# Mutating a minibinder against a Macrococcus acetyltransferase

The target is a GNAT family N-acetyltransferase from Macrococcus.

Target sequence: MIHSKIKEFNKPNWGEWEEFNYHIKDGSIVIAGIVAESRYQTVEIEFLYVDNEYRKQGLAKQLLDYLEIVAKKQGMTSILVNTYSFQAPEFYLKMGYELLFKIEKAFGNVDQYYYRKQI

Starting binder sequence: SLRIEPDGSESDRLEVRMAALIHQVRQMAEASEDSGEPIDEDDQEAIVVFMREHLPDFSDLLDELIDALESGNMSLAELVDAIKEIRERVMNQ

All structures and outcomes here are computed rather than measured, so real binding may differ.

## Round 1: Arg13 to Trp and His54 to Val

The starting design, our first reference, cannot be placed reliably on the target, so its contacts are unknown. What happens on mutating binder Arg13 to Trp in helix 1 and His54 to Val in helix 2?

Prediction: Binding is computed to be essentially unchanged, and the reference stays. The binder's placement remains uncertain.

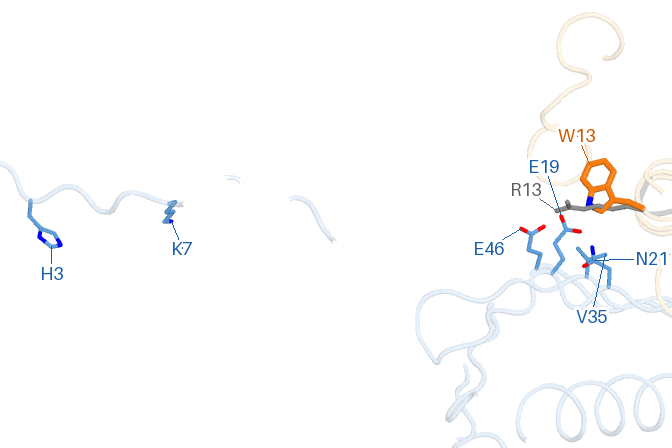
Arg13 to Trp, with the old side chain gray, the new one orange, and target His3, Lys7, Glu19, Asn21, Val35 and Glu46 blue. Each close-up shows one of several predicted models, with close polar atoms joined by dashes; only those that persist from model to model count as bonds in the text.

## Round 2: Ala20 to Thr

Binder Ala20, in helix 1, likewise has no assignable contacts. How does the larger, branched Thr fare?

Prediction: The mutation is predicted to impair binding and is dropped. There is still no dependable structure of the complex to explain why.

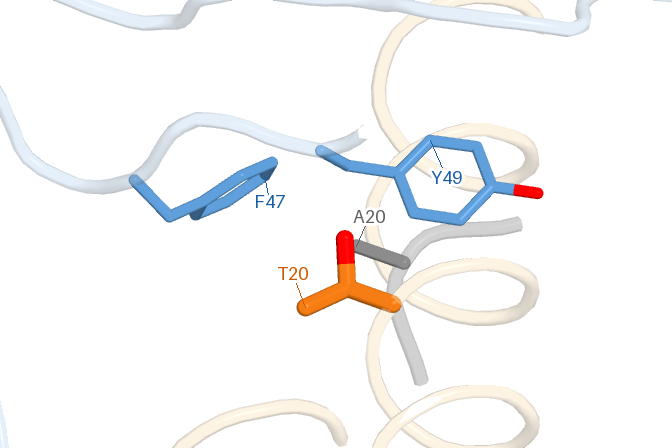
Ala20 to Thr, with target Phe47 and Tyr49.

## Round 3: Ala46 to Leu

Binder Ala46 lies in helix 2, with no known partners. What does Leu do here?

Prediction: Leu is predicted to improve binding, and this design becomes the reference. The binder now takes a definite position, with its Leu46 against target Tyr84, Phe86, Phe107 and Val110. The longer hydrophobic side chain probably anchors the helix in a largely aromatic patch that a methyl group cannot fill.

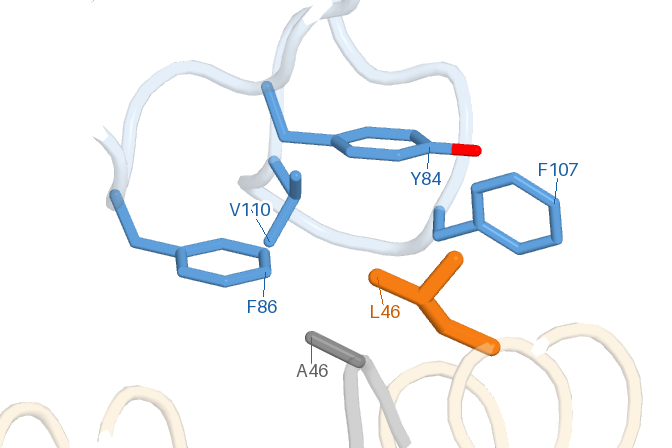
Ala46 to Leu, with target Tyr84, Phe86, Phe107 and Val110.

## Round 4: Pro56 to Ile

Binder Pro56 sits in a loop and makes no lasting contact with the target. Does replacing it with Ile matter?

Prediction: The change is computed to be unfavorable, so Pro stays. Ile finds no consistent partner either. Proline restricts the backbone, and losing it may loosen the loop.

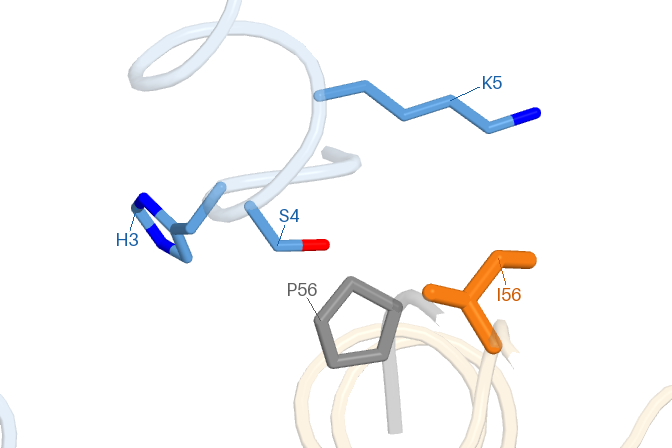
Pro56 to Ile, with target His3, Ser4 and Lys5.

## Round 5: Asp7 to Val and Ala20 to Gly

Binder loop residue Asp7 forms a backbone-to-backbone hydrogen bond with target Asn21, lies against Asn21 and Tyr22, and hydrogen bonds to His23. Binder Ala20 rests on target Phe47 and Tyr49. What follows when they become Val and Gly, respectively?

Prediction: Together they are predicted to improve binding, and both enter the reference. Val7 keeps the backbone bond and lies along target Asn21, Tyr22 and His23, while Gly20 only grazes Phe47 and Tyr49. Binder Glu5 loses its packing against target His23, as does binder Val16 against target Gly33. Valine favors an extended backbone, which may suit pairing with a target strand, but the effects of the two mutations cannot be separated.

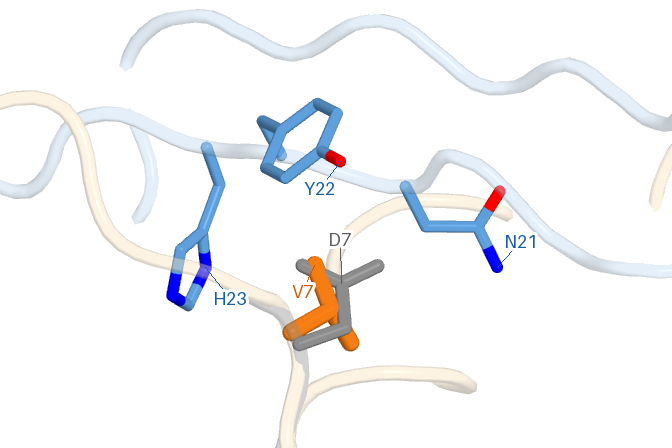
Asp7 to Val, with target Asn21, Tyr22 and His23.

## Round 6: Arg17 to Gln and Ala31 to Glu

In helix 1, binder Arg17 forms a salt bridge with target Glu46 and leans on Phe47, while binder Ala31 just brushes target Phe86. How do Gln17 and Glu31 compare?

Prediction: The pair is computed to be strongly unfavorable and is discarded. The binder no longer has a reliable placement. Losing the salt bridge, putting a charge beside an aromatic ring, or both could be responsible.

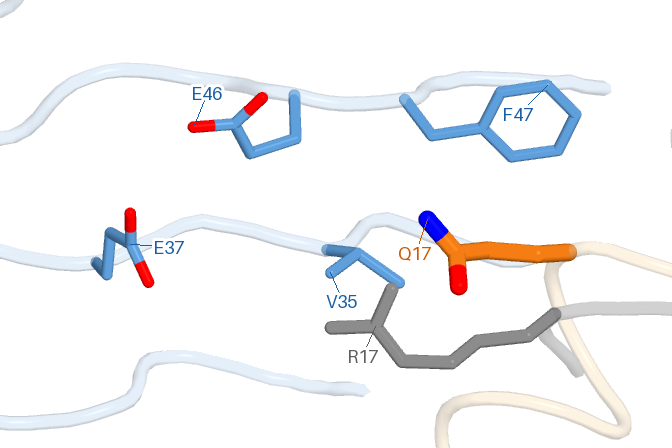
Arg17 to Gln, with target Val35, Glu37, Glu46 and Phe47.

## Round 7: Val7 to Tyr

Binder Val7 runs along target Asn21, Tyr22 and His23, with a backbone hydrogen bond to Asn21. What is the effect of the aromatic Tyr?

Prediction: Tyr is predicted to impair binding severely, so Val remains. The complex becomes too uncertain to read contacts from. The bulky ring may prevent the close approach that backbone pairing requires.

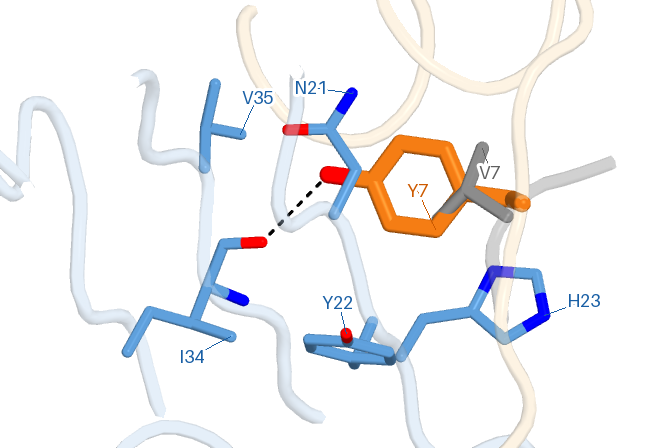
Val7 to Tyr, with target Asn21, Tyr22, His23, Ile34 and Val35.

## Round 8: Ala77 to Thr and Gln93 to Ser

Neither binder Ala77, in helix 4, nor Gln93, at the chain's end, consistently touches the target. What comes of Thr77 and Ser93?

Prediction: The computed effect is about neutral, and neither is carried forward. Both positions stay out of the interface, which probably explains the tolerance.

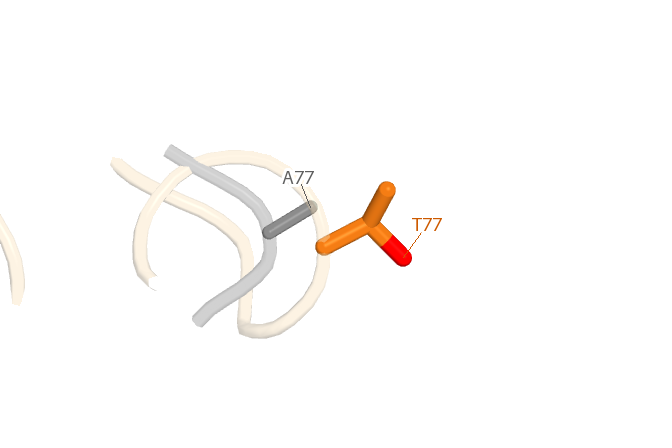
Ala77 to Thr, with no target residue near enough to draw.

## Round 9: Ala19 to Ile

Binder Ala19, in helix 1, sits against target Tyr49. How does a larger hydrophobic side chain, Ile, fare?

Prediction: Ile is computed to be unfavorable, and Ala is retained. It reaches target Val30 as well as Tyr49, so the contacts alone do not explain the result. Its branched bulk may fit awkwardly between the helix and the target's strands.

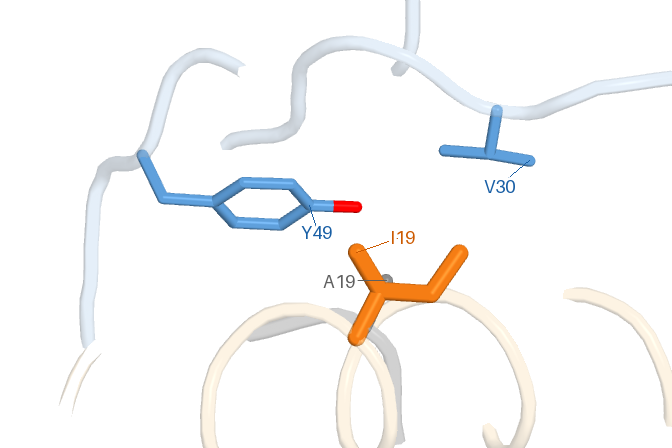
Ala19 to Ile, with target Val30 and Tyr49.

## Round 10: Glu45 to Leu and Glu53 to Asp

In helix 2, binder Glu45 lies against target Phe107, and binder Glu53 only skims target Glu46. What happens with Leu45 and Asp53?

Prediction: These mutations are predicted to impair binding greatly, and the reference stands. Leu45 has no regular target partner, and Asp53 puts its negative charge near that of target Glu46. Binder Gln27 loses target Phe86 and its hydrogen bond to Gln87, and binder Val49 loses target Phe107. Repulsion and lost packing may both contribute.

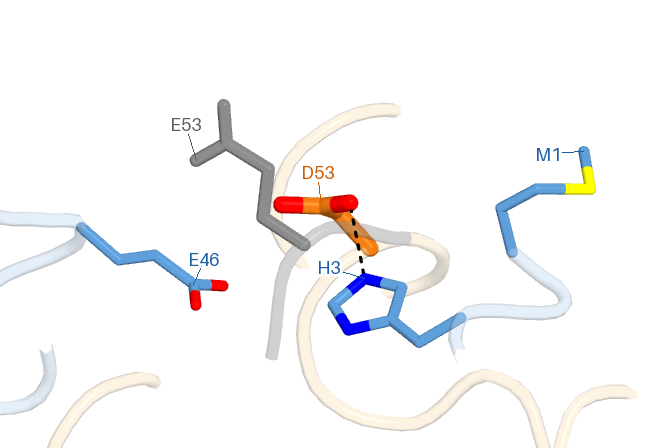
Glu53 to Asp, with target Met1, His3 and Glu46.

## Round 11: Met91 to Asn

Binder Met91, in helix 4, has no persistent target contact. Does the shorter, polar Asn make a difference?

Prediction: Predicted binding stays about the same, and the reference keeps Met. Asn does not engage the target either, which fits a position outside the binding face.

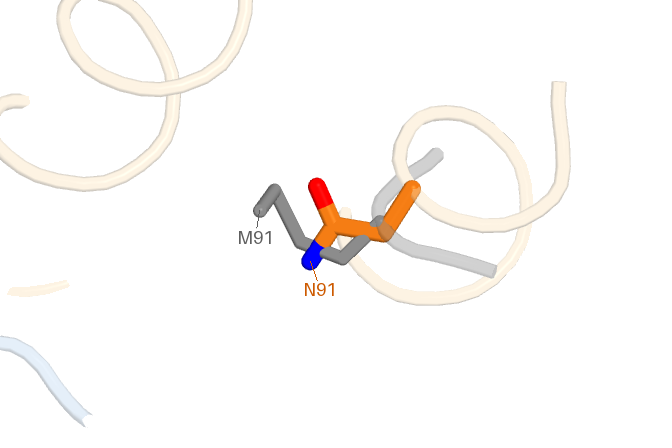
Met91 to Asn, with no target residue close enough to show.

## Round 12: Asp12 to Ile and Asp34 to Ser

Binder Asp12, in helix 1, touches target His23 and forms a salt bridge with Lys25. Binder Asp34, in a loop, has no stable partner on the target. What do Ile12 and Ser34 do?

Prediction: The combination is computed to be highly unfavorable and is not kept. The binder's position becomes uncertain. Removing the salt bridge is a plausible cause, though an effect of Ser34 on the loop cannot be excluded.

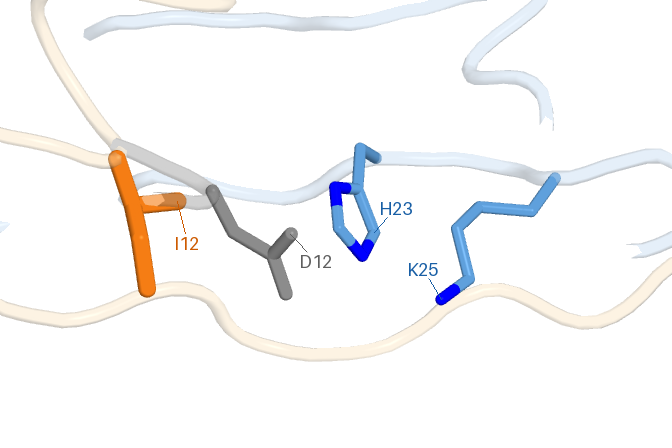
Asp12 to Ile, with target His23 and Lys25.

## Round 13: Val49 to Ala

Binder Val49, in helix 2, presses against target Phe107. What results from trimming it to Ala?

Prediction: The smaller residue is predicted to impair binding, so Val stays. Binder positions 49 and 45 both lose target Phe107, and binder Phe50 loses target Phe86. Binder Glu53 also comes near the like-charged target Glu46. Binder Gln27 gains packing with target Gln87, and binder Asp42 a hydrogen bond to the backbone of target Gly108, but these apparently do not make up for poorer coverage of the aromatic patch.

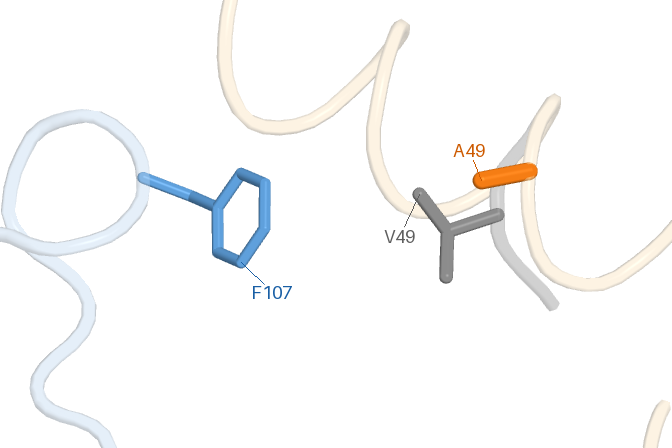
Val49 to Ala, with target Phe107.

## Round 14: Val7 to Leu and Glu45 to Asp

Binder Val7 pairs with the target strand carrying Asn21, Tyr22 and His23, and binder Glu45 touches target Phe107. Leu adds one carbon to the first, and Asp removes one from the second. How does the design respond?

Prediction: Binding is predicted to be sharply impaired, and both mutations are dropped. No trustworthy arrangement of the complex emerges. Leu may suit the strand less well than Val, or Asp may be too short to cover target Phe107.

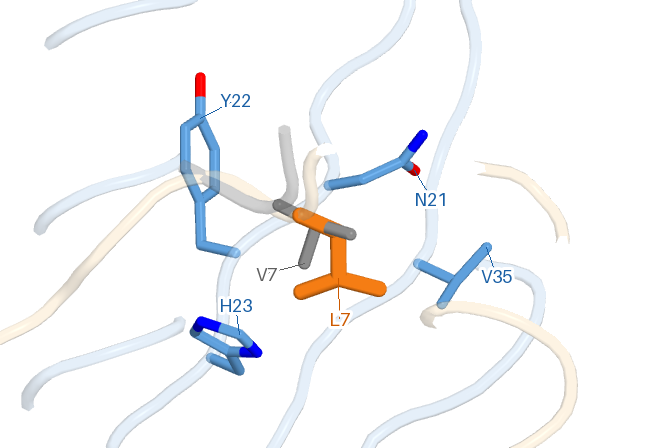
Val7 to Leu, with target Asn21, Tyr22, His23 and Val35.

## Round 15: Ala31 to Ser

Binder Ala31 makes only glancing contact with target Phe86. What does the added hydroxyl of Ser do?

Prediction: Ser is computed to be favorable and joins the reference. It settles against target Phe86, as does binder Gln24, while binder Leu46 exchanges target Phe86 for renewed contact with Val110. The slightly larger side chain may help helix 1 seat itself around the Phe86 ring.

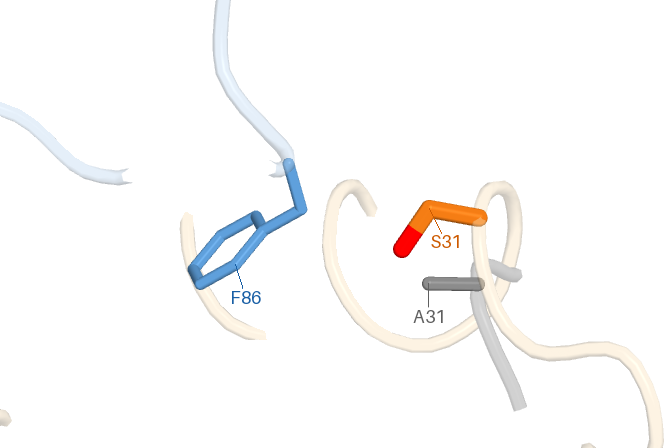
Ala31 to Ser, with target Phe86.

## Round 16: Leu2 to Phe and Gln24 to Phe

Binder Leu2, in the opening loop, contacts target Ile24 and Asp26. Binder Gln24, in helix 1, contacts target Phe86. What if both become Phe?

Prediction: The pair is predicted to impair binding and is set aside. Phe2 additionally reaches target Ile31, Tyr54 and Leu59, and Phe24 adds target Tyr84 and Gln87. Binder Leu46 regains target Phe86, but binder Phe50 loses both Tyr84 and Phe86. The ring at position 24 may compete with Phe50 for this surface, although neither mutation is tested alone.

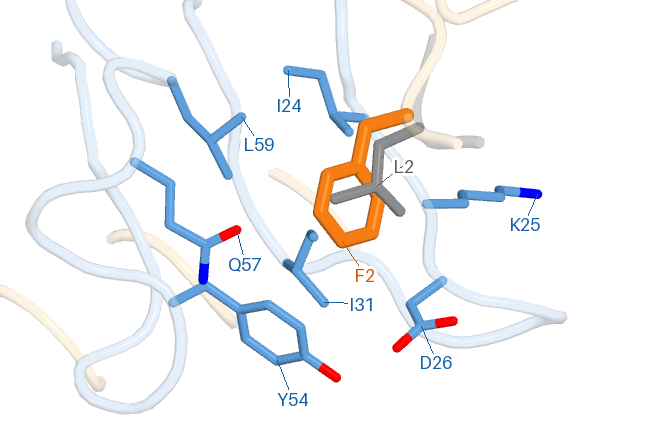
Leu2 to Phe, with target Ile24, Lys25, Asp26, Ile31, Tyr54, Gln57 and Leu59.

## Round 17: Gln24 to Phe and His54 to Met

In the reference, binder Gln24 meets target Phe86, and binder His54 rests against target Phe47. How does Phe24 fare alongside Met54?

Prediction: This pairing is computed to be very unfavorable, leaving the reference unchanged. Phe24 again touches target Tyr84, Phe86 and Gln87, but Met54 has no lasting contact and the binder shifts. Binder Arg17, Glu30 and Asp42 lose target Phe47, Asn52 and Gly108, respectively, while binder Glu33 gains a hydrogen bond to target Ser85. Phe24 is suspect because it recurs, but removing the His54 ring could matter too.

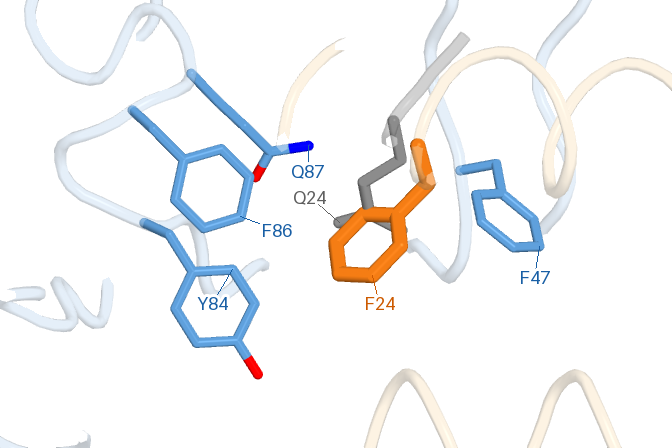
Gln24 to Phe, with target Phe47, Tyr84, Phe86 and Gln87.

## Round 18: Val48 to Arg

Binder Val48, in helix 2, makes no sustained target contact. What is the effect of a long, positively charged Arg?

Prediction: Arg is predicted to impair binding heavily and is rejected. It does not engage the target, yet binder Gln24 and Ser31 lose target Phe86, and binder Val16 loses target Val35. Binder Leu2 and Leu46 pick up target Leu59 and Phe86, respectively. The effect seems indirect, perhaps through altered packing of the binder's helices.

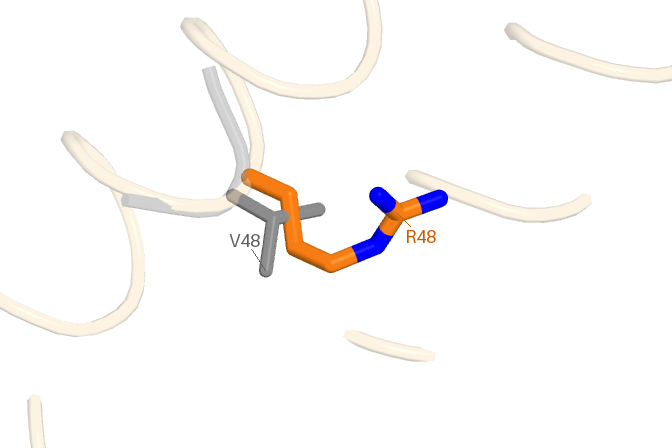
Val48 to Arg, with no target residue within drawing range.

## The final design

The best design is the reference from round 15, carrying Asp7 to Val, Ala20 to Gly, Ala31 to Ser and Ala46 to Leu. It is predicted to bind far better than the start, with a confidently modelled interface.

Final binder sequence: SLRIEPVGSESDRLEVRMAGLIHQVRQMAESSEDSGEPIDEDDQELIVVFMREHLPDFSDLLDELIDALESGNMSLAELVDAIKEIRERVMNQ

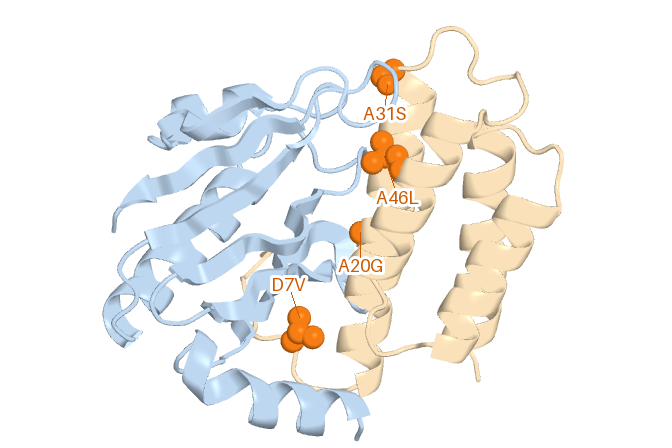
The final complex, with the target pale blue, the binder pale orange, and side chains that differ from the start as orange spheres.

## What this target wants from a binder

The predictions favor hydrophobic coverage of target Tyr84, Phe86, Phe107 and Val110. Binder Leu46 and Val49 have the clearest support, each doing better than Ala, and Phe50 and Glu45 share the patch. Beside target Phe86, a small Ser is favored at binder position 31, accompanied by Gln24, Gln27 and Met28.

Along the target strand around Asn21, they favor backbone pairing through binder Glu5 and a compact Val7, with Leu2 and Ile4 adding nonpolar contact. Facing target Phe47 and Tyr49, small residues appear preferable at binder positions 19 and 20, with Val16, Arg17, His23 and His54 supplying packing. Binder Asp12 and Arg13 complement the charges of target Lys25 and Glu19, though neither salt bridge is tested alone.

The predictions argue against Tyr at binder position 7, branched bulk at 19 or 20, Arg at 48 and Ile in place of Pro56, even though the last two positions make no regular target contact. Paired mutations suggest, less firmly, avoiding Leu7, Phe24, Glu31, replacement of Glu45, and a negative charge close to target Glu46. Touching more of the target does not by itself improve predicted binding.